# Side chains at a minibinder interface with phosphoglycerate kinase

The target was a bacterial phosphoglycerate kinase.

Target sequence: MGLDMYAHSIKADLVTDLSEVDAKVFNGKGGTKDGAEPDEFFVWRKHPNLHGWMEQLYKEKGGQNPDFNLNSLHLNRKDMEALKVDIEMNRLPETEGFFFGESDGSEREDDLKFVNQALSLIEQGHRIYYYAWW

Starting binder: SNFLSDEDREEIEDLTFKIKRMLINKALDEENVERVYEILELIKKLVAGEFDEEDEKIMLKHLKAVAKDPDFAIVVEYLLKVLKILEEAEKNQ

Modelled complex:
């Protein structure tokens, strides 16, 4: 119960399923070489406005799950640059859910930390994935 | 129909967060992982006031099955703590 949100990274040369949404890169599902698993590098709890931003991107990339729960989303450099602008301009969509809690603005520094870490990992040749569990 | 105090809600959320992280980061029996996923969905129904007797039967059946797997012992411990909090909160409503 409750909105839990995760970001993971994996070296790009270990990934065989390059899908933008719902890639089989977790839990040995065949989307990685030699059973390689992505590493968690960031966690949020109860940040629905960030989750809403990710859900809009998931749908834009062709995501089909109406609940956007346990669905992976690939995040590329352009996505992170766009997110950074939207964080800086206070453009994260107002998002509600019975189990989501509320975004109260205190998340801004952590959101920028996430983006900068993700951009650094992409520079080092990693692929970045977001998913939530609620 | 929110019978949970803020403290009880936060404790349940903390326990379920720990359960989810154990399932994400462990090579575990996939059938039991699915049972825990369904238990977590039923807990959401209980908190939302949408929980009936059939839901209770399903949850207890899944809990008994998962409890047979020693790799899930800590998950079961946390699930039982969540259910204890919910039971006590309902009595004090």
């Amino acid at each position: 119960m409750g909105l839990d949100m995760y970001a993971h990274s994996i070296k790009a040369d270990l990934v065989t399923d390059l899908s933008e949404v719902d890639a089989k890169v977790f839990n040995g599902k065949g989307g990685t070489k030699d059973g390689a698993e992505p590493d968690e590098f960031f966690v949020w709890r109860k940040h629905p406005n960030l989750h809403g931003w990710m859900e809009q991107l998931y749908k834009e990339k062709g995501g089909q799950n109406p609940d956007f729960n346990l669905n992976s989303l690939h995040l590329n450099r352009k996505d992170m640059e766009a997110l950074k602008v939207d964080i800086e301009m206070n453009r994260l969509p107002e998002t509600e859910g019975f189990f989501f809690g509320e975004s109260d603005g205190s998340e801004r520094e952590d959101d920028l930390k996430f983006v900068n870490q993700a951009l650094s990992l992409i520079e080092q040749g990693h692929r970045i994935y977001y998913y939530a569990w609620w | 129909s929110n019978f949970l105090s803020d403290e009880d809600r936060e404790e349940i959320e903390d326990l379920t967060f720990k359960i989810k992280r154990m399932l994400i980061n462990k090579a575990l029996d996939e059938e039991n992982v699915e049972r825990v996923y369904e238990i977590l969905e039923l807990i959401k129904k209980l908190v939302a006031g949408e929980f009936d007797e059939e839901d209770e039967k399903i949850m207890l059946k899944h809990l008994k099955a998962v409890a047979k797997d020693p790799d899930f012992a800590i998950v079961v411990e946390y699930l039982l703590k969540v259910l204890k909090i919910l039971e006590e909160a309902e009595k004090n409503q």

All structures and binding outcomes here were computed, and none was measured.

## 1. K20Q and A48G

Provided K20Q and A48G were present, the binder's predicted hold loosened greatly. In helix 1, K20 had formed a salt bridge with target D4 and hydrogen bonds to the backbone of G2 and W133. Neutral, shorter glutamine made none of these, merely resting against target Y6 and W133. In helix 2, glycine gave up alanine's faint contact with target F98, and binder L23 and I24 also left target W133. The lost lysine bonds were a likely cause, though glycine can also destabilize a helix. The starting design remained the baseline.

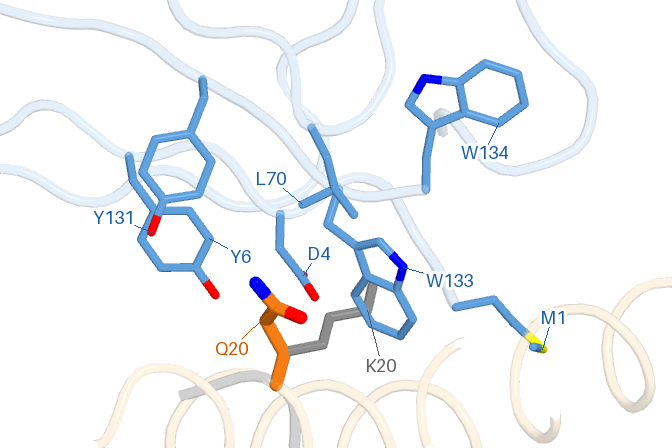
K20Q near target D4, Y6 and W133, with the old side chain gray, the new one orange and target residues blue. Dashes in these pictures mark polar contacts in a single prediction; the discussion ignores those that don't recur across predictions.

## 2. K20I and L23M

With K20I and L23M, the modelled grip was far worse, and the binder could not be placed reliably. Isoleucine had no way to reproduce K20's salt bridge or hydrogen bonds, whereas methionine broadly resembled the L23 that had lain against target W133. Suspicion therefore fell on position 20 again, although neither swap was tested alone.

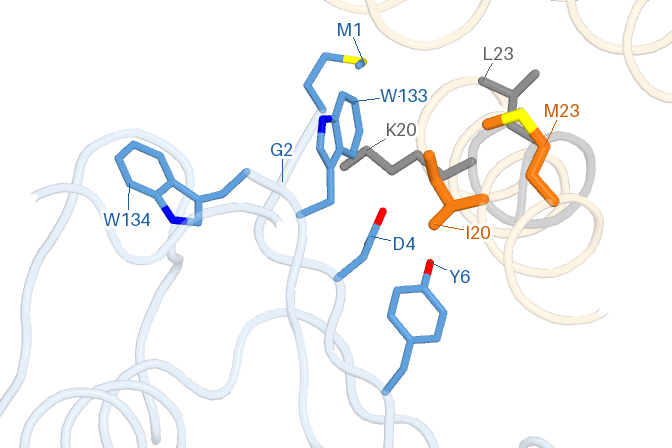
K20I and L23M with target G2, D4 and W133.

## 3. K44E

The prediction for K44E was sharply reduced binding, with no dependable bound arrangement. From helix 2, K44 had nestled among target M1, F99 and W134 and hydrogen-bonded to the backbone of W134, the chain's last residue. Glutamate probably failed because it was shorter, could not donate that bond, and brought negative charge toward the target's C-terminus.

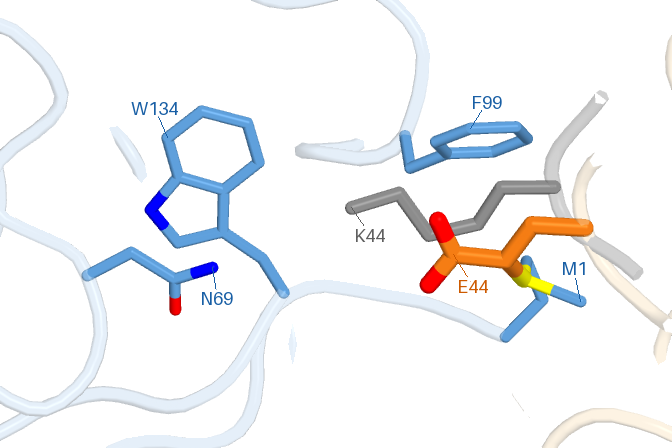
K44E beside target M1, F99 and W134.

## 4. E13R

The E13R variant lost much of its predicted affinity, and its position on the target became uncertain. In helix 1, E13 had touched target M1, shared a backbone hydrogen bond with R45 and paired with K46. Arginine replaced an acid with a base beside two positive target residues, so repulsion was a plausible explanation.

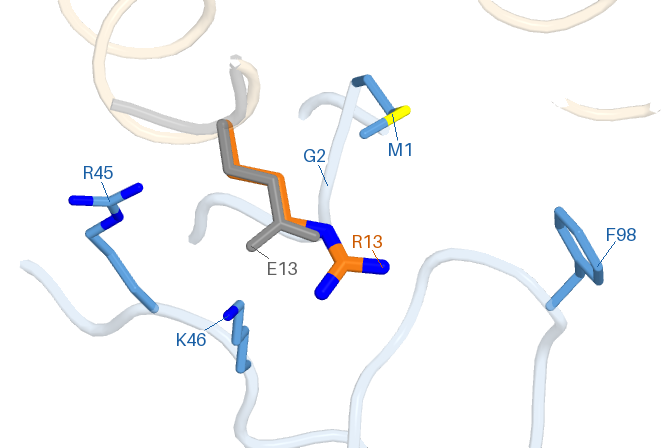
E13R laid onto the earlier design's pose, near target M1, R45 and K46.

## 5. L28F

The computed effect of L28F was favorable. Neither leucine nor phenylalanine at this loop position made lasting contact with the target. Elsewhere, binder F17 and R21 gained contact with target Y6, and R21 settled against its salt-bridge partner, target E40. The larger ring may have acted indirectly, by adjusting how helix 1 sat. L28F entered the baseline.

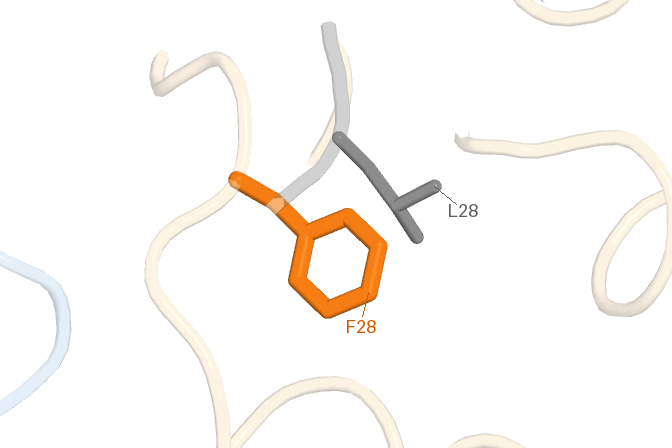
L28F, with no target residue close enough to be drawn.

## 6. E13K and L23G

The binder with E13K and L23G was a far weaker predicted hit than the baseline and had no trustworthy placement. Lysine, like arginine earlier, reversed the charge that had paired with target K46. Glycine removed the side chain lying on target W133 and probably made helix 1 floppier. Step 4 suggested that the reversal alone could have been enough.

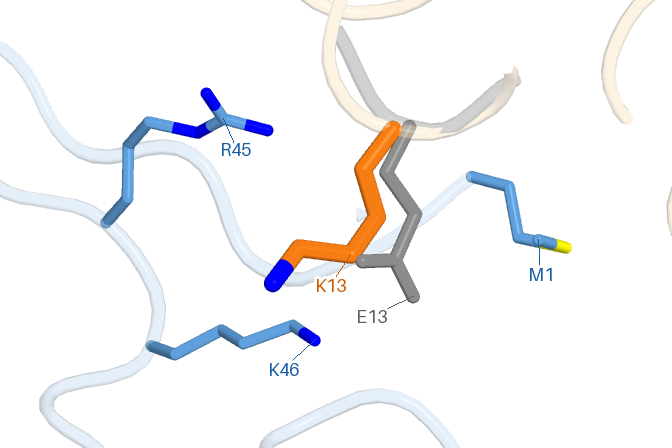
E13K laid onto the earlier design's pose, beside target M1, R45 and K46.

## 7. A27Y and A48W

Given A27Y and A48W, the predicted hold stayed about the same. In the binder's loop, tyrosine extended alanine's contact with target N27 to G28. Tryptophan at 48 reached target M1, F98 and F99, where alanine had only grazed F98. However, binder K44 lost its packing against target W134, V47 left M1, and R21 eased off E40. The added bulk seemed to trade old contacts for new ones, and neither swap was kept.

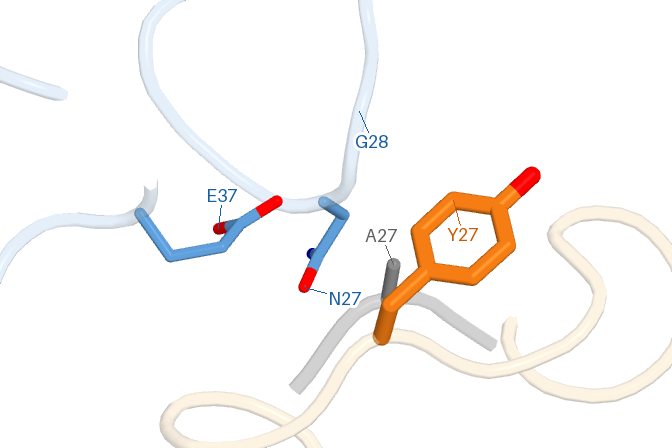
A27Y near target N27, G28 and E37.

## 8. E30Q and E88D

With E30Q and E88D, the modelled grip was about as good as before. Glutamine in helix 2 still touched target K29 but gave up the salt bridge, and binder R21 lost its packing against target E40. Position 88, in helix 4, had no regular target contact either way. The K29 bridge appeared dispensable, as solvent-exposed ion pairs often are. The baseline was unchanged.

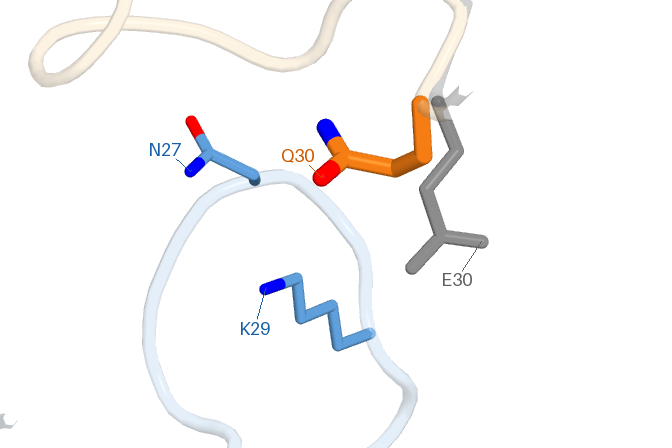
E30Q with target N27 and K29.

## 9. Y37E and A48M

The predicted call on Y37E with A48M was enhanced binding. Glutamate in helix 2 kept tyrosine's contacts with target L70 and W133, so the ring was evidently not required. Methionine turned alanine's marginal touch into packing against target F98 and F99, while binder R21 again eased off target E40. Unlike the tryptophan variant, this one preserved the K44 and V47 contacts. A flexible, greasy side chain may have suited that aromatic patch, but the swaps could not be credited separately. Both joined the baseline.

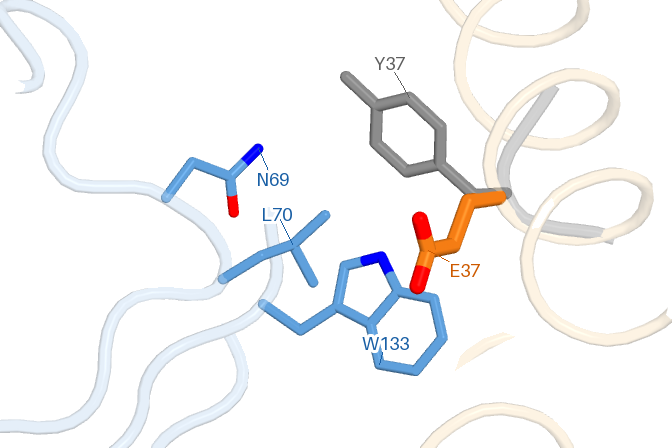
Y37E beside target N69, L70 and W133.

## 10. I24V and L40I

The variant carrying I24V and L40I gained predicted affinity. Valine in helix 1 retained target F26 and Y131 but no longer reached Y6 or H8. Isoleucine in helix 2 lay against target W133, as leucine had. Farther away, binder R9 acquired a hydrogen bond to the backbone of target F98. The local contacts did not explain the gain, though a subtle reseating of the helices was possible. Both swaps were carried forward.

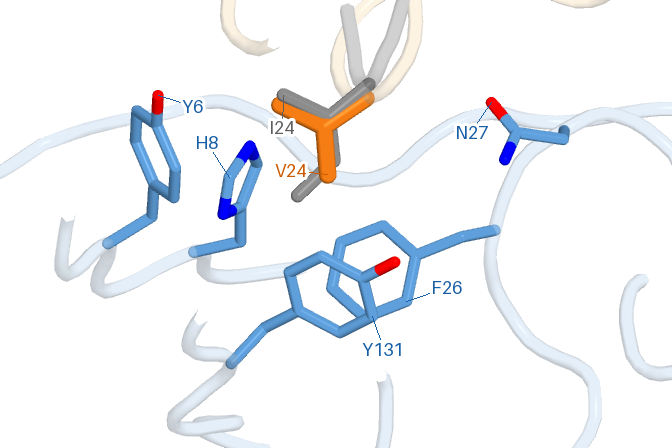
I24V among target Y6, H8, F26 and Y131.

## 11. L23A and E41Y

The computed effect of L23A with E41Y was detrimental. Alanine still touched target W133, but position 23 lost its backbone hydrogen bond with target N27. In helix 2, E41 had brushed target N69 and W134, whereas tyrosine found no steady partner. Binder A27 gained contact with target E37, and R9 lost its bond to F98. Thinner coverage of W133 may have contributed. Neither swap was retained.

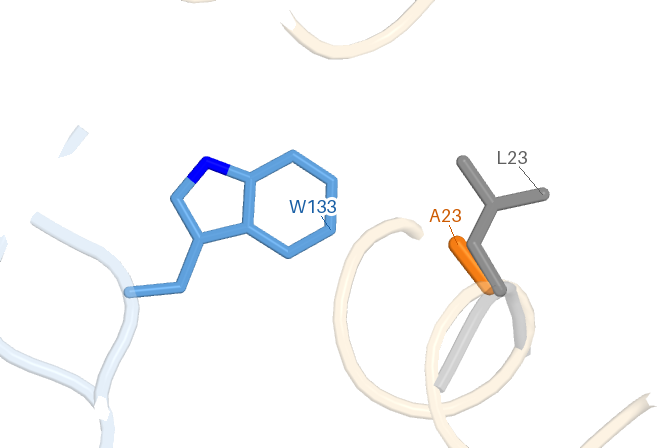
L23A next to target W133.

## 12. D14F and E30K

The binder with D14F and E30K was predicted to be a weaker hit than the baseline. In helix 1, phenylalanine exchanged D14's salt bridge with target R45 for a glancing contact. Lysine at 30 hydrogen-bonded to the backbone of target G28 and lay along K29, which glutamate had by then only skimmed. Since position 30 had already tolerated losing its charge, the missing R45 bridge was the likelier cost, though repulsion from K29 was also possible.

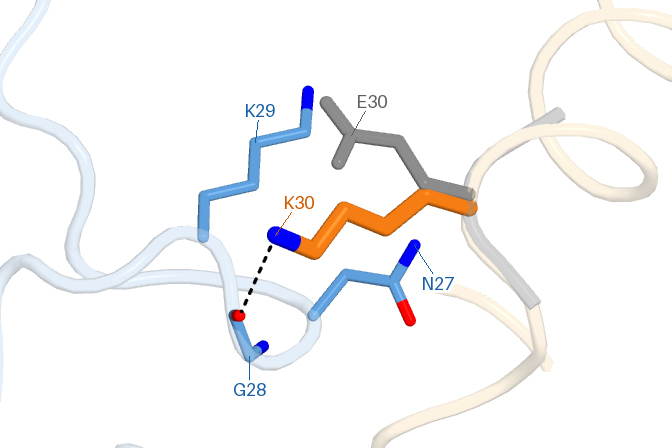
E30K near target N27, G28 and K29.

## 13. D14S and F17N

Once D14S and F17N were present, the predicted hold loosened substantially. Serine also forfeited the bridge to target R45. F17 had spread from helix 1 across target D4, Y6, V43 and R45 on the strands, while asparagine offered only a hydrogen bond to D4. Binder E13, R21 and V24 lost contacts too. The drop exceeded that in step 12, suggesting that the ring mattered beyond the salt bridge.

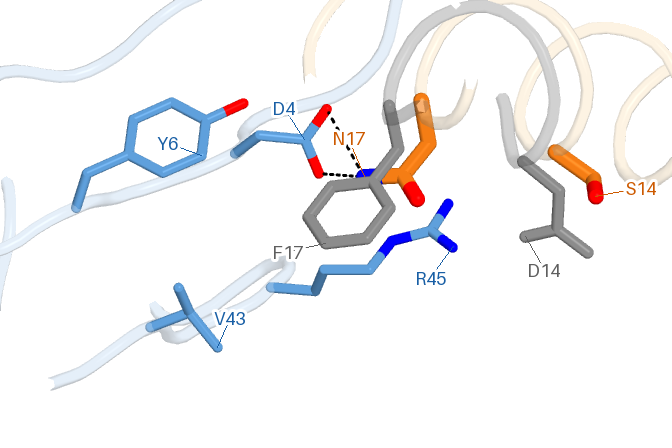
F17N and D14S with target D4, Y6, V43 and R45.

## 14. V24I and A27P

With V24I and A27P, the binder was modelled to grip about equally well. Restoring isoleucine recovered target H8, and proline in the loop added target E37 to the existing N27 contact. Binder R9 lost its bond to target F98. Unless proline masked a cost, neither valine nor that bond was essential. The baseline kept V24 and A27.

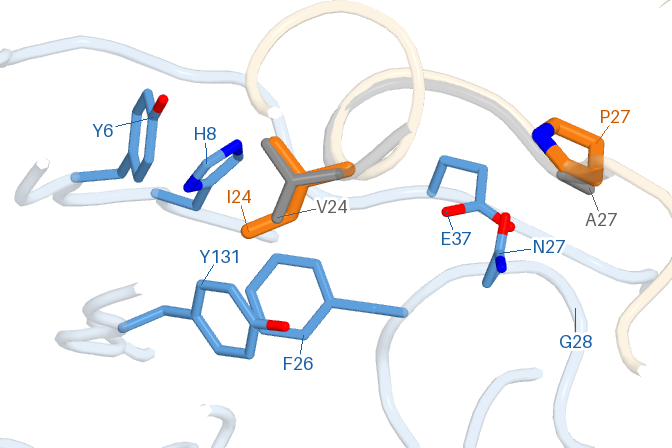
V24I and A27P near target H8, F26, N27, E37 and Y131.

## 15. R9Q and E13K

For R9Q with E13K, the prediction was greatly reduced binding, without a credible docked structure. Glutamine shortened the helix 1 side chain that had reached the backbone of target F98, but step 14 had lost that bond without evident harm. Lysine at 13 again put positive charge where an acid had met target R45 and K46, making it the stronger suspect.

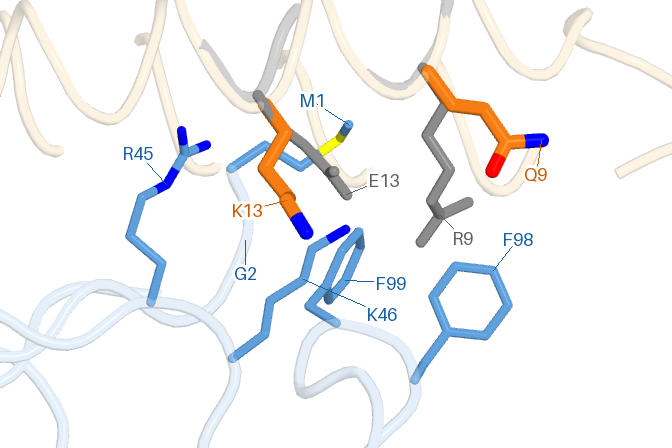
E13K and R9Q laid onto the earlier design's pose, near target R45, K46 and F98.

## 16. I12F and R21K

The I12F and R21K variant suffered a large loss of predicted affinity. Both positions lay in helix 1. Lysine preserved the salt bridge to target E40 but lost arginine's contact with Y6. Phenylalanine still touched target M1, yet the surroundings rearranged: binder T16, I40 and I43 gained packing against M1, V47 lost it, and R9 released target F98. Crowding at M1 or the loss of arginine's flat guanidinium group could have been responsible.

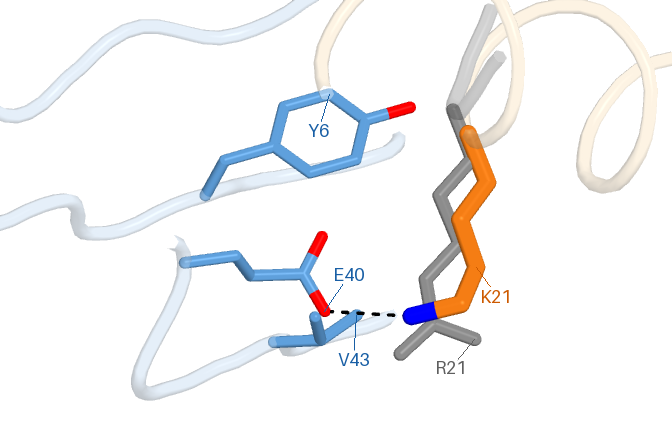
R21K beside target Y6, E40 and V43.

## 17. L23W and V24W

The computed effect of L23W with V24W was strongly detrimental. W23 stayed on target W133 but lost the backbone bond with N27. W24 kept target F26 and Y131, adding contact with N27 and a hydrogen bond to Y131, and binder K26 also reached N27. Meanwhile, binder R21 left target Y6, and N25 lost its hydrogen bonds to target H8 and E40. The two large rings probably pushed this end of helix 1 out of place, so both were dropped.

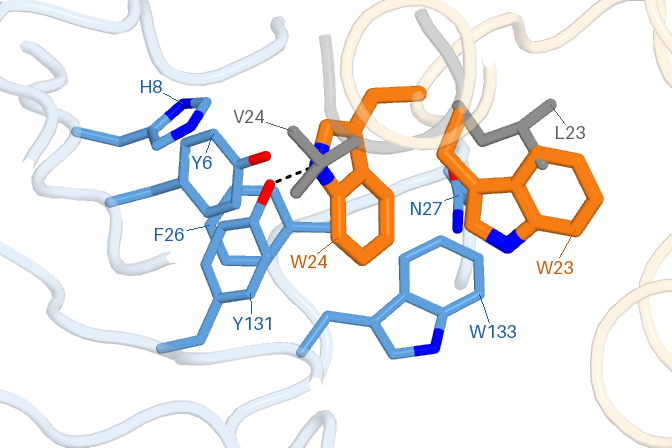
V24W and L23W among target F26, N27, Y131 and W133.

## The final design and what the target favored

The best design overall came from step 10. It carried I24V, L28F, Y37E, L40I and A48M, had a confidently modelled interface, and was predicted to bind far better than the start.

Final binder: SNFLSDEDREEIEDLTFKIKRMLVNKAFDEENVERVEEIIELIKKLVMGEFDEEDEKIMLKHLKAVAKDPDFAIVVEYLLKVLKILEEAEKNQ

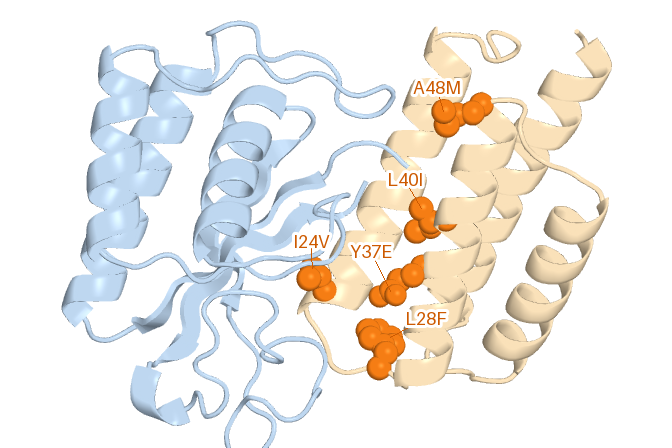
The whole final complex, with the target pale blue, the binder pale orange and side chains that differ from the start as orange spheres.

The predictions favored matched charges: binder E13 and D14 facing target K46 and R45, K20 reaching D4 and the nearby backbone, R21 spanning Y6 and E40, and K44 bonding to the backbone of W134. Only E13 and K44 were tested by single swaps, so the other assignments were less certain.

They also favored well-fitted nonpolar side chains: binder F17 across the target's strands, I12 at M1, L23 and I40 on W133, valine or isoleucine at 24 against F26 and Y131, and methionine at 48 against F98 and F99. Phenylalanine at 28 helped without touching the target, while positions 27, 30, 37 and 88 appeared tolerant.

The changes to avoid, according to these predictions, were charge reversal at binder positions 13 and 44 and, on the evidence of paired swaps, removing the charge at 14 or 20, losing the ring at 17, shrinking 23, or adding bulky aromatics at 12, 23 and 24.